User: The target is a SUKH-3 domain containing protein from Streptomyces.

Target sequence: MTTQETHRWSENTERALRAAGWFPGRQVETAHWEAALEERGGFEIHRAARVFLQEFGGLQVERAPAMSALGRTPFVLDPLAAEWEEEIFDVLGEQAGVPLYPVGATDRGGIYLGLSPKGAMYSGLDYVQLVAETPDAALERLVEVERRNS

Starting minibinder: MTYEELAAEVRAKLASGNVSYEEYERLRAQIKAMLHKLARSGNPDKEAIAELKELKRRLFAAAR

Folding the sequences together gives this model.
């Protein structure tokens, strides 16, 4: 029996998200992240970030399986990676031209992930890069970067 | 591993004028761990917290 899935992502990306604990309709509480980041950085959450974290918050996602010996480390969708990092996010937001709210990190916490109010995801530490204009596209790019070189 | 020892190390690195990215990452992680410890104490030392935040900002600027 075949169950129809939404086609938000490639099969590989959806598999990685499901392996991390995602499922259609997932929703987690975000209040504790919001409170901590307000206290430890003055971050104010916007709707796009809250919706994103409600669905994906707390997940640790493996990147493309069967990677070569140069495989990449997982990324984490834990906004607390950015506690006390408001100065970094101020610079990243200034570079991006939009405010950014923390939604996670890559590279064992060395590179931050932030969402704009319109849902574009950016990554960076001292220089901002656009990952994608929507959260779904951003997640796919984070999982499959080596397969989507264009 | 006191705040004073960490702050002294950071100030020395800033004074050297040469903060490598690897040193920045290591010192930033140590500062964040100390900030977490100080913020969780029953009587948070606001001056130490403020100093460590400022040193972290200076490290970030120096490593860019």
């Amino acid at each position: 029996m075949t169950t129809q899935e939404t086609h938000r992502w490639s099969e590989n990306t959806e598999r990685a998200l499901r392996a991390a604990g995602w499922f259609p309709g997932r929703q987690v509480e975000t209040a504790h992240w919001e409170a901590a980041l307000e206290e430890r950085g003055g971050f104010e959450i916007h709707r796009a970030a809250r919706v994103f974290l409600q669905e994906f918050g707390g997940l640790q996602v493996e990147r493309a399986p069967a990677m070569s010996a140069l495989g990449r480390t997982p990324f984490v969708l834990d906004p607390l990676a950015a506690e006390w990092e408001e100065e970094i996010f101020d610079v990243l937001g200034e570079q991006a031209g939009v405010p950014l709210y923390p939604v996670g990190a890559t590279d064992r916490g060395g590179i931050y992930l932030g969402l704009s109010p319109k849902g574009a995801m950016y990554s960076g530490l001292d220089y901002v890069q656009l990952v994608a204009e929507t959260p779904d596209a951003a997640l796919e790019r984070l999982v499959e970067v080596e397969r989507r070189n264009s | 591993m006191t705040y004073e020892e960490l702050a002294a190390e950071v100030r020395a690195k800033l004074a050297s004028g040469n903060v490598s990215y690897e040193e920045y990452e290591r010192l930033r992680a140590q500062i964040k761990a100390m900030l977490h410890k100080l913020a969780r104490s029953g009587n948070p030392d606001k001056e130490a917290i403020a100093e460590l935040k400022e040193l972290k900002r200076r490290l970030f600027a120096a490593a860019r």

All structures and binding effects here are model predictions, and experiments could show something different.

Round 1 is L35W, in the binder's second helix. What happens?

Model: Predicted affinity decreases. Leu35 rests against target Trp84, whereas the tryptophan variant cannot be placed reliably. The larger ring may not fit there. The starting design remains the current lead.

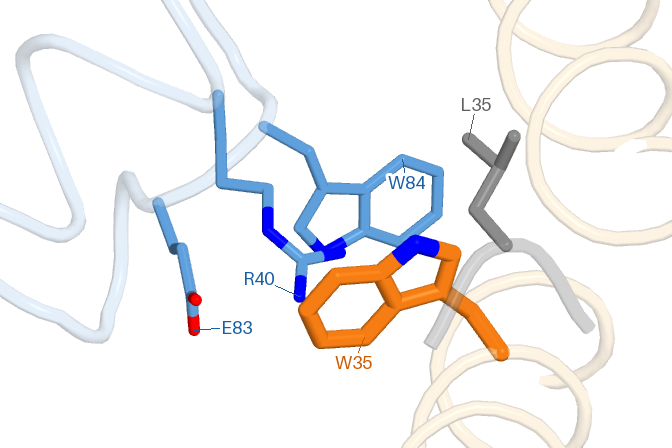
L35W near target Arg40, Glu83 and Trp84, with the old side chain gray, the new one orange and target residues blue. These views use one predicted model apiece and draw its polar contacts as dashes; the description keeps to bonds found in a majority of the models.

User: Round 2 is Y21L, earlier in that helix.

Model: Predicted affinity increases, making this the current lead. Tyr21 touches target Leu125, but leucine makes no lasting contact, and binder Lys32 loses its hydrogen bond to the backbone of target Ala81. These losses leave the gain unexplained.

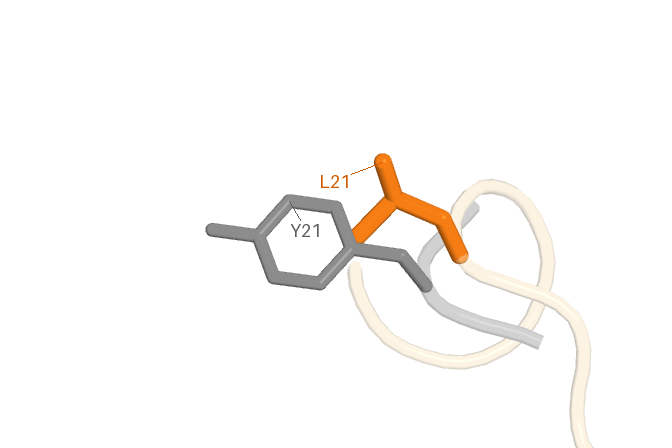
Y21L, with the old binder laid onto the new pose and no target residue close enough to draw.

User: What about K32G+K53Y+R57H+R64K in round 3?

Model: That is a large predicted loss, with no dependable binding arrangement. In the current lead, Lys32 forms a salt bridge with target Glu85 and Lys53 meets target Trp84, while Arg57 and Arg64 only graze the target. Removing positive charge beside an acidic surface may hurt, and glycine can loosen a helix, but the causes cannot be separated.

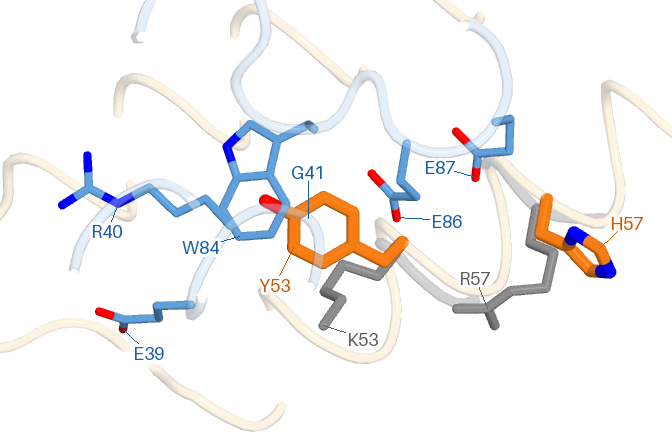
K53Y and R57H, laid onto the earlier pose, near target Trp84, Glu86 and Glu87.

User: Round 4 tries R28Y+H36K+R57E+R64H.

Model: Predicted affinity is essentially unchanged, so the current lead stays. Position 28 trades a salt bridge with target Glu85 for a hydrogen bond to target Glu87. Lys36 touches target Glu83 without the histidine's hydrogen bond, Glu57 puts negative charge near target Glu86 and Glu87, and His64 loses a faint contact with target Val91. The contacts do not show why this is tolerated.

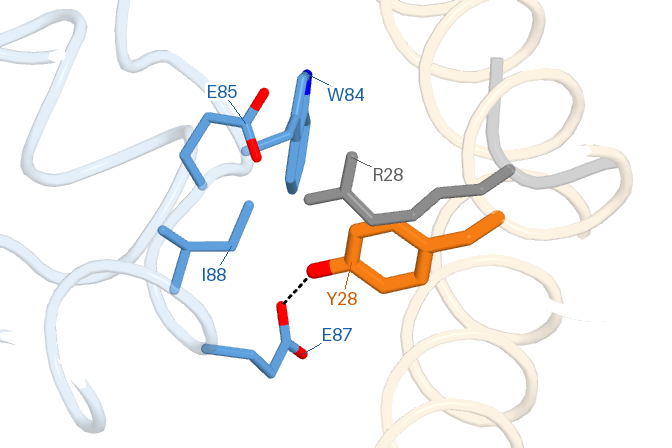
R28Y near target Trp84, Glu85, Glu87 and Ile88.

User: And L35M in round 5?

Model: The modelled interaction gets weaker, and the mutation is dropped. Methionine still touches target Trp84, but the binder sits differently. Leucine's compact, branched shape may seat that ring better than a flexible chain does.

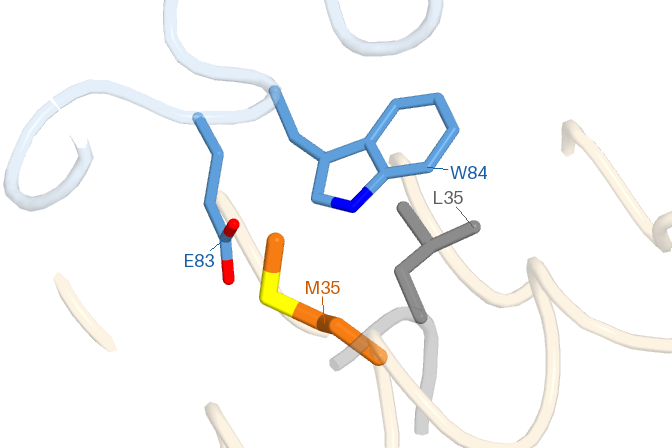
L35M beside target Glu83 and Trp84.

User: Round 6 is L35N.

Model: Predicted affinity is much lower, and the complex becomes uncertain. Asparagine is close to leucine in size but polar, so it probably makes a poor partner for target Trp84. With tryptophan and methionine also rejected, both shape and hydrophobicity appear to matter.

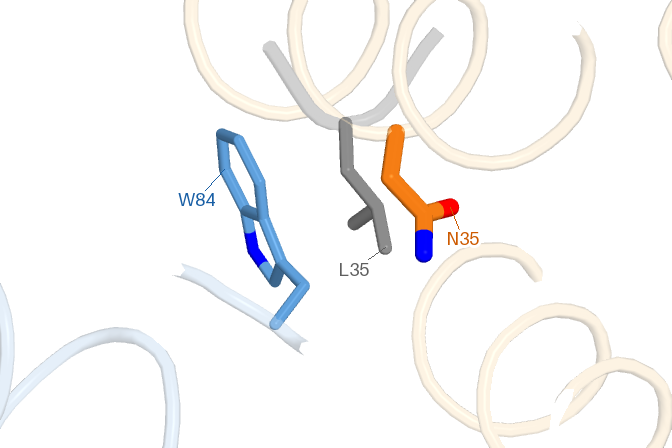
L35N beside target Trp84.

User: Round 7 moves to the third helix with K53V.

Model: This is expected to be a stronger binder and becomes the current lead. Both lysine and valine lie against target Trp84. A nonpolar contact apparently serves here, though the contacts do not reveal why valine does better.

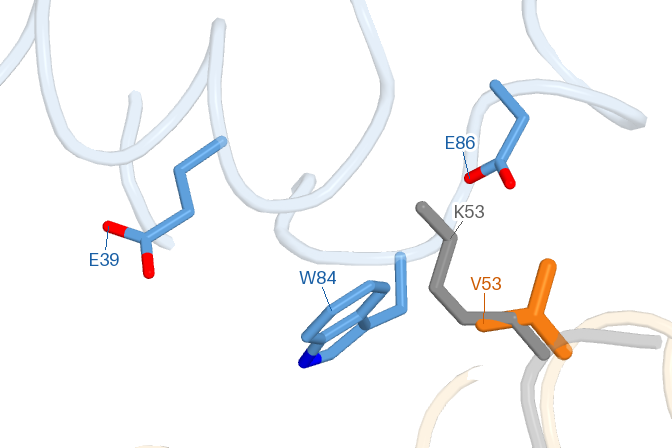
K53V near target Glu39, Trp84 and Glu86.

User: How does R28K+L35M+F60P+R64Y fare in round 8?

Model: Predicted affinity falls sharply, with no reliable placement. In the current lead, Arg28 pairs with target Glu85 and Glu87, and Phe60 covers target Glu87, Ile88 and Val91. Proline may disrupt the third helix, and L35M is already unfavorable alone, but no single mutation can be blamed.

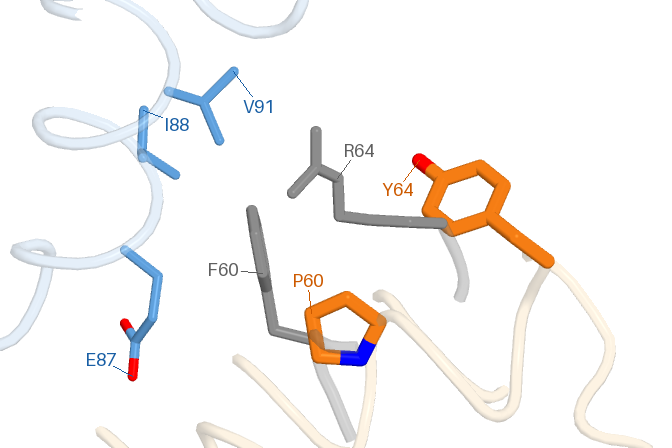
F60P and R64Y, laid onto the earlier pose, near target Glu87, Ile88 and Val91.

User: Round 9 is F60H alone.

Model: It brings a large predicted loss and is set aside. Phenylalanine lies across target Glu87, Ile88 and Val91, while histidine holds no consistent contact. In this version of the binder, the smaller, more polar ring seems unable to replace that hydrophobic cover.

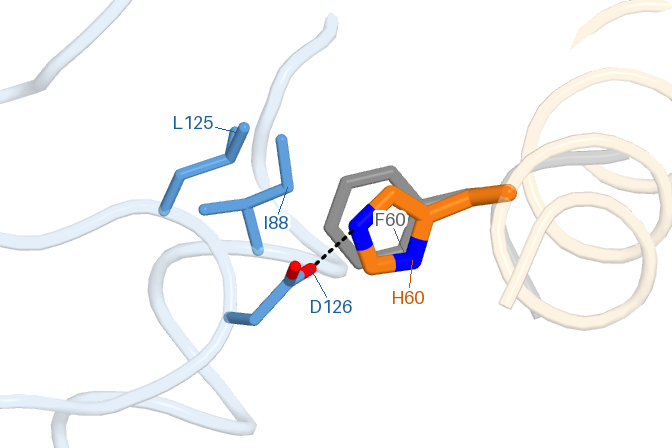
F60H, with the old binder laid onto the new pose, near target Ile88, Leu125 and Asp126.

User: What does K32R+F60G do in round 10?

Model: The modelled interaction gets far weaker, and the binder's position is unclear. Arginine keeps the charge that Lys32 offers target Glu85, but glycine removes the whole side chain facing target Ile88 and Val91. That is a plausible cause, although neither mutation is tested alone.

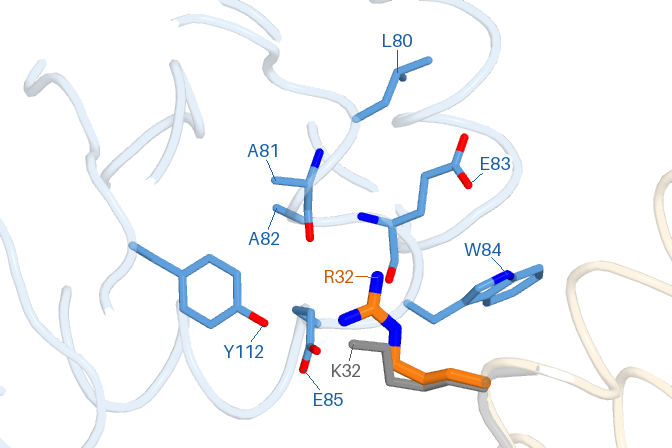
K32R, laid onto the earlier pose, near target Ala81, Trp84, Glu85 and Tyr112.

User: Round 11 combines L35S+R57L+F60W+R64H.

Model: The variant is expected to be a much weaker binder, and has no trustworthy docked structure. Small, polar serine replaces the leucine against target Trp84, while both Arg57 and Phe60, which touch target Glu87, change too. The serine echoes L35N, so this says little about tryptophan at 60.

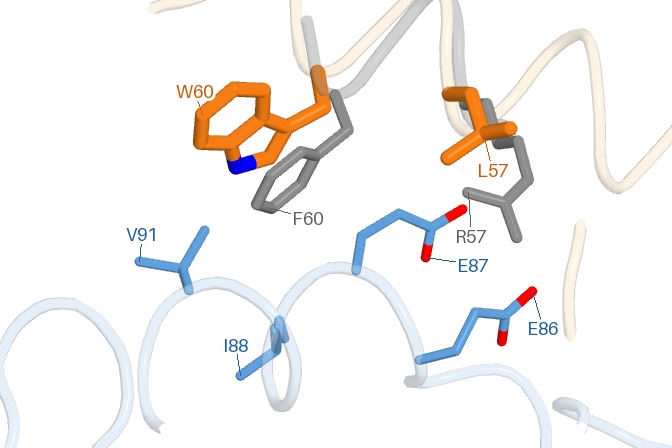
F60W and R57L, laid onto the earlier pose, near target Glu86, Glu87, Ile88 and Val91.

User: Round 12 is R28K+H36W+A39Y+K56Y.

Model: Predicted affinity decreases greatly, leaving the arrangement unresolved and the current lead in place. Binder Lys56 had hydrogen bonded to the backbone of target Trp84 and formed salt bridges with target Glu86 and Glu87, a role tyrosine cannot fully take over. Bulky rings replacing binder His36 and Ala39 may also crowd that tryptophan.

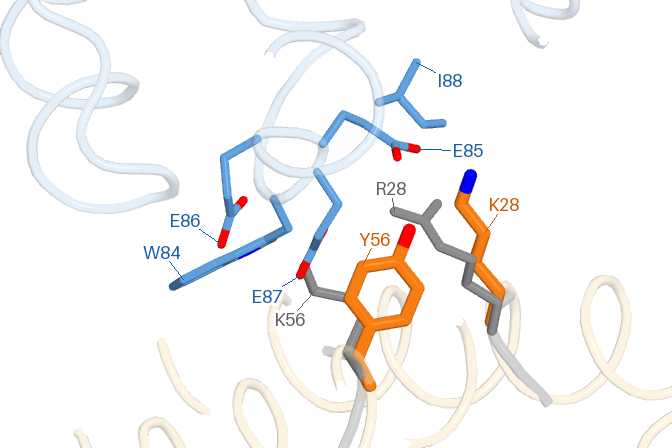
K56Y and R28K, laid onto the earlier pose, near target Trp84, Glu85, Glu86 and Glu87.

User: And F60L in round 13?

Model: Predicted affinity holds about level, so Phe60 stays. Leucine touches the same target residues, Glu87, Ile88 and Val91, suggesting that an aromatic ring is not essential. Elsewhere, contacts are traded: binder Tyr24 gains a hydrogen bond to target Glu87, while binder His36 loses one to target Glu83.

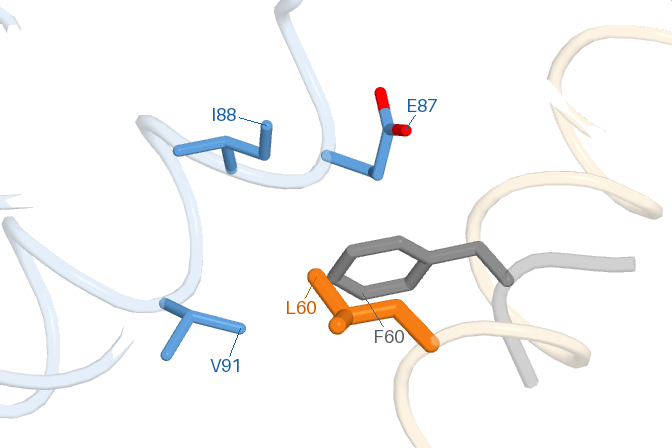
F60L against target Glu87, Ile88 and Val91.

User: Round 14 tries L21W+G42P+V53R+R57K.

Model: The result is a predicted gain, and all four enter the current lead. Trp21 reaches target Leu125 and Asp126, which leucine did not. Arg53 keeps valine's contact with target Trp84, touches target Gly41 and adds a salt bridge to target Glu86. Lys57 still meets target Glu87, and the binder's loop residue 42 stays out of contact. Trp21 and Arg53 are plausible contributors, but this round isolates neither.

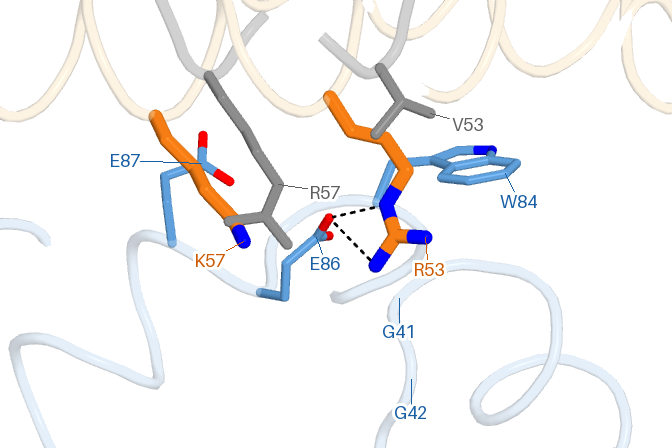
V53R and R57K near target Gly41, Trp84, Glu86 and Glu87.

User: What comes of L35Y+H36K in round 15?

Model: Predicted affinity is far lower, so the pair is discarded. Tyr35 keeps contact with target Trp84 and adds a hydrogen bond to target Glu85, but Lys36 only brushes Trp84, where histidine lay against both it and target Glu83. The binder shifts, and its Lys56 and Lys57 no longer nestle against target Glu87. A new hydrogen bond apparently need not offset a disturbed fit.

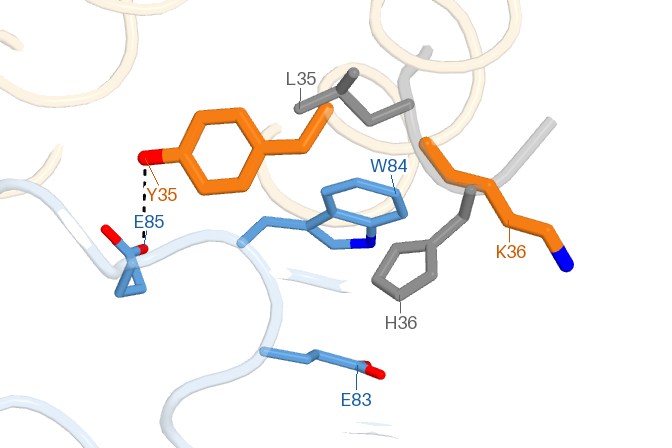
L35Y and H36K near target Glu83, Trp84 and Glu85.

User: Round 16 is R40D, at the end of the second helix.

Model: The modelled interaction gets stronger, giving a new current lead. The binder's Arg40 had no stable contact, whereas aspartate forms a salt bridge with the target's own Arg40. Binder His36 also gains a hydrogen bond to that arginine, and binder Lys32 gains one to the backbone of target Ala81. Charge reversal probably suits this positive spot on an otherwise acidic surface.

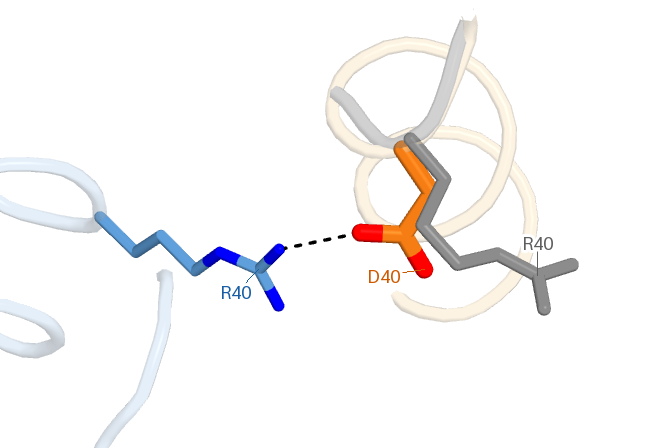
Binder mutation R40D beside the target's Arg40.

User: Round 17 is W21K+L35Y+K56A+F60L.

Model: A large predicted loss follows, with no credible placement. Alanine removes Lys56's salt bridges to target Glu85 and Glu87, and lysine replaces the ring lying on target Leu125 and Asp126. Leu35 is also exchanged again. F60L alone was neutral in an earlier lead, so the other mutations are likelier causes.

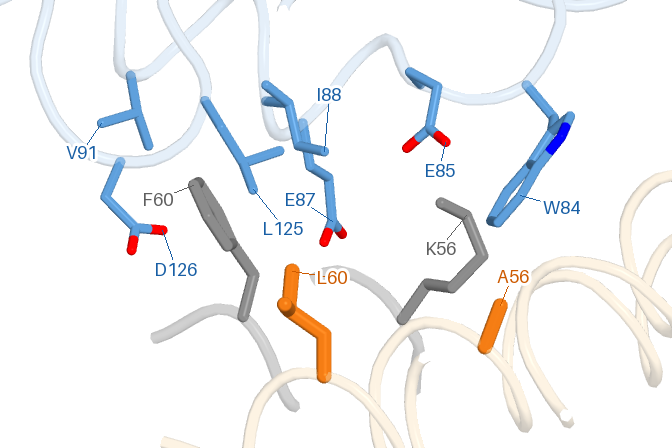
F60L and K56A near target Trp84, Glu85, Glu87, Ile88 and Val91.

User: How about R53M in round 18?

Model: Predicted affinity decreases, and Arg53 is retained. Methionine touches target Trp84 but cannot form the salt bridge with target Glu86, and binder Lys32 and Ile49 lose contact with that tryptophan. The salt bridge probably helps, though charge alone is no rule here, since valine earlier outdid lysine.

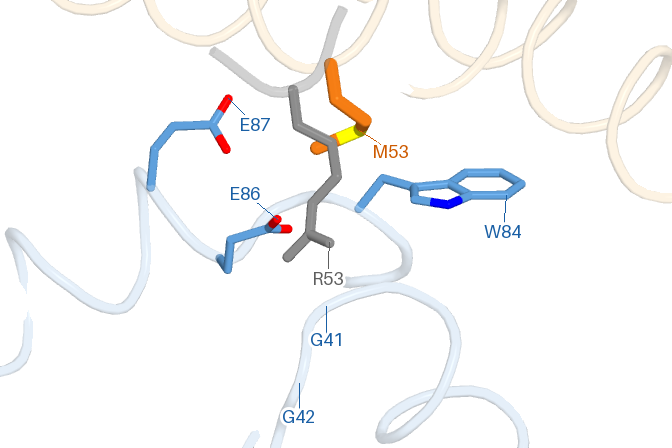
R53M near target Gly41, Trp84, Glu86 and Glu87.

User: Round 19 pairs A29L+F60H.

Model: Predicted affinity is higher, and this becomes the current lead. Neither alanine nor leucine at 29, in the second helix, maintains a target contact. His60 gives up phenylalanine's contacts with target Ile88, Leu125 and Asp126, but keeps target Glu87 and Val91 and hydrogen bonds to the backbone of Glu87. Binder Tyr24 also gains a hydrogen bond to that glutamate. F60H caused a large predicted loss in round 9, so its effect seems to depend on context, whether Leu29 or the mutations adopted in between.

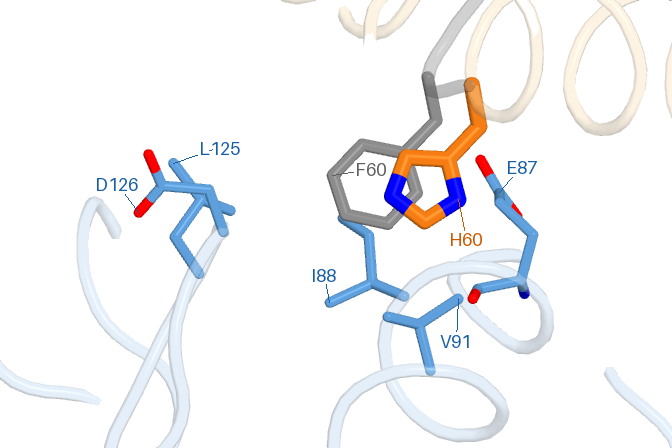
F60H near target Glu87, Ile88, Val91, Leu125 and Asp126.

User: Which design is best overall?

Model: The round 19 design, which carries Y21W+A29L+R40D+G42P+K53R+R57K+F60H relative to the start. It is expected to be a much stronger binder, and its interface is modelled with confidence.

Final sequence: MTYEELAAEVRAKLASGNVSWEEYERLRLQIKAMLHKLADSPNPDKEAIAELRELKKRLHAAAR

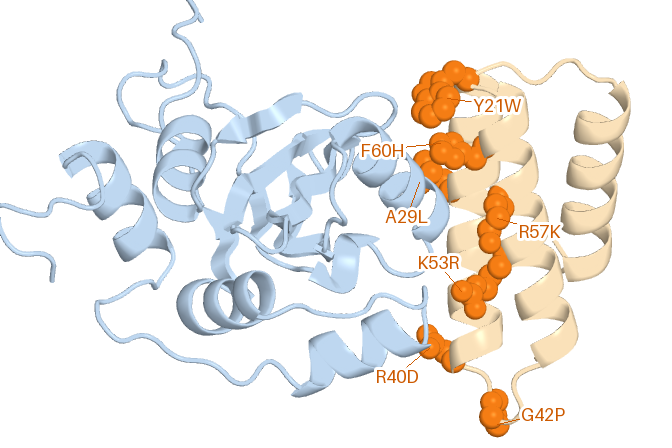
The whole final complex, with the target pale blue, the binder pale orange and side chains that differ from the start as orange spheres.

User: What does this target want from a binder?

Model: The predictions favor a close fit around target Trp84, supplied by binder Leu35, His36, Ala39, Ile49, Arg53 and Lys56. Leucine at 35 is the clearest preference, since every replacement tried, alone or in combination, lowers predicted affinity.

Around that ring, they favor long, positive side chains facing target Glu85, Glu86 and Glu87: binder Arg28, Lys32, Arg53 and Lys56. Only Arg53 is tested alone, and Arg28 is replaced in one neutral combination. Binder position 40 prefers a negative charge opposite the target's Arg40.

At the other end, binder Trp21 covers target Leu125 and Asp126, though its separate benefit is unproven. Position 60 favors a side chain that reaches target Glu87 and Val91: phenylalanine or leucine serves in an earlier lead, and histidine only in the final setting.

The predictions argue against polar or bulky residues at 35 and, less directly, against glycine or proline at 60 and stripping the charge from 32 or 56.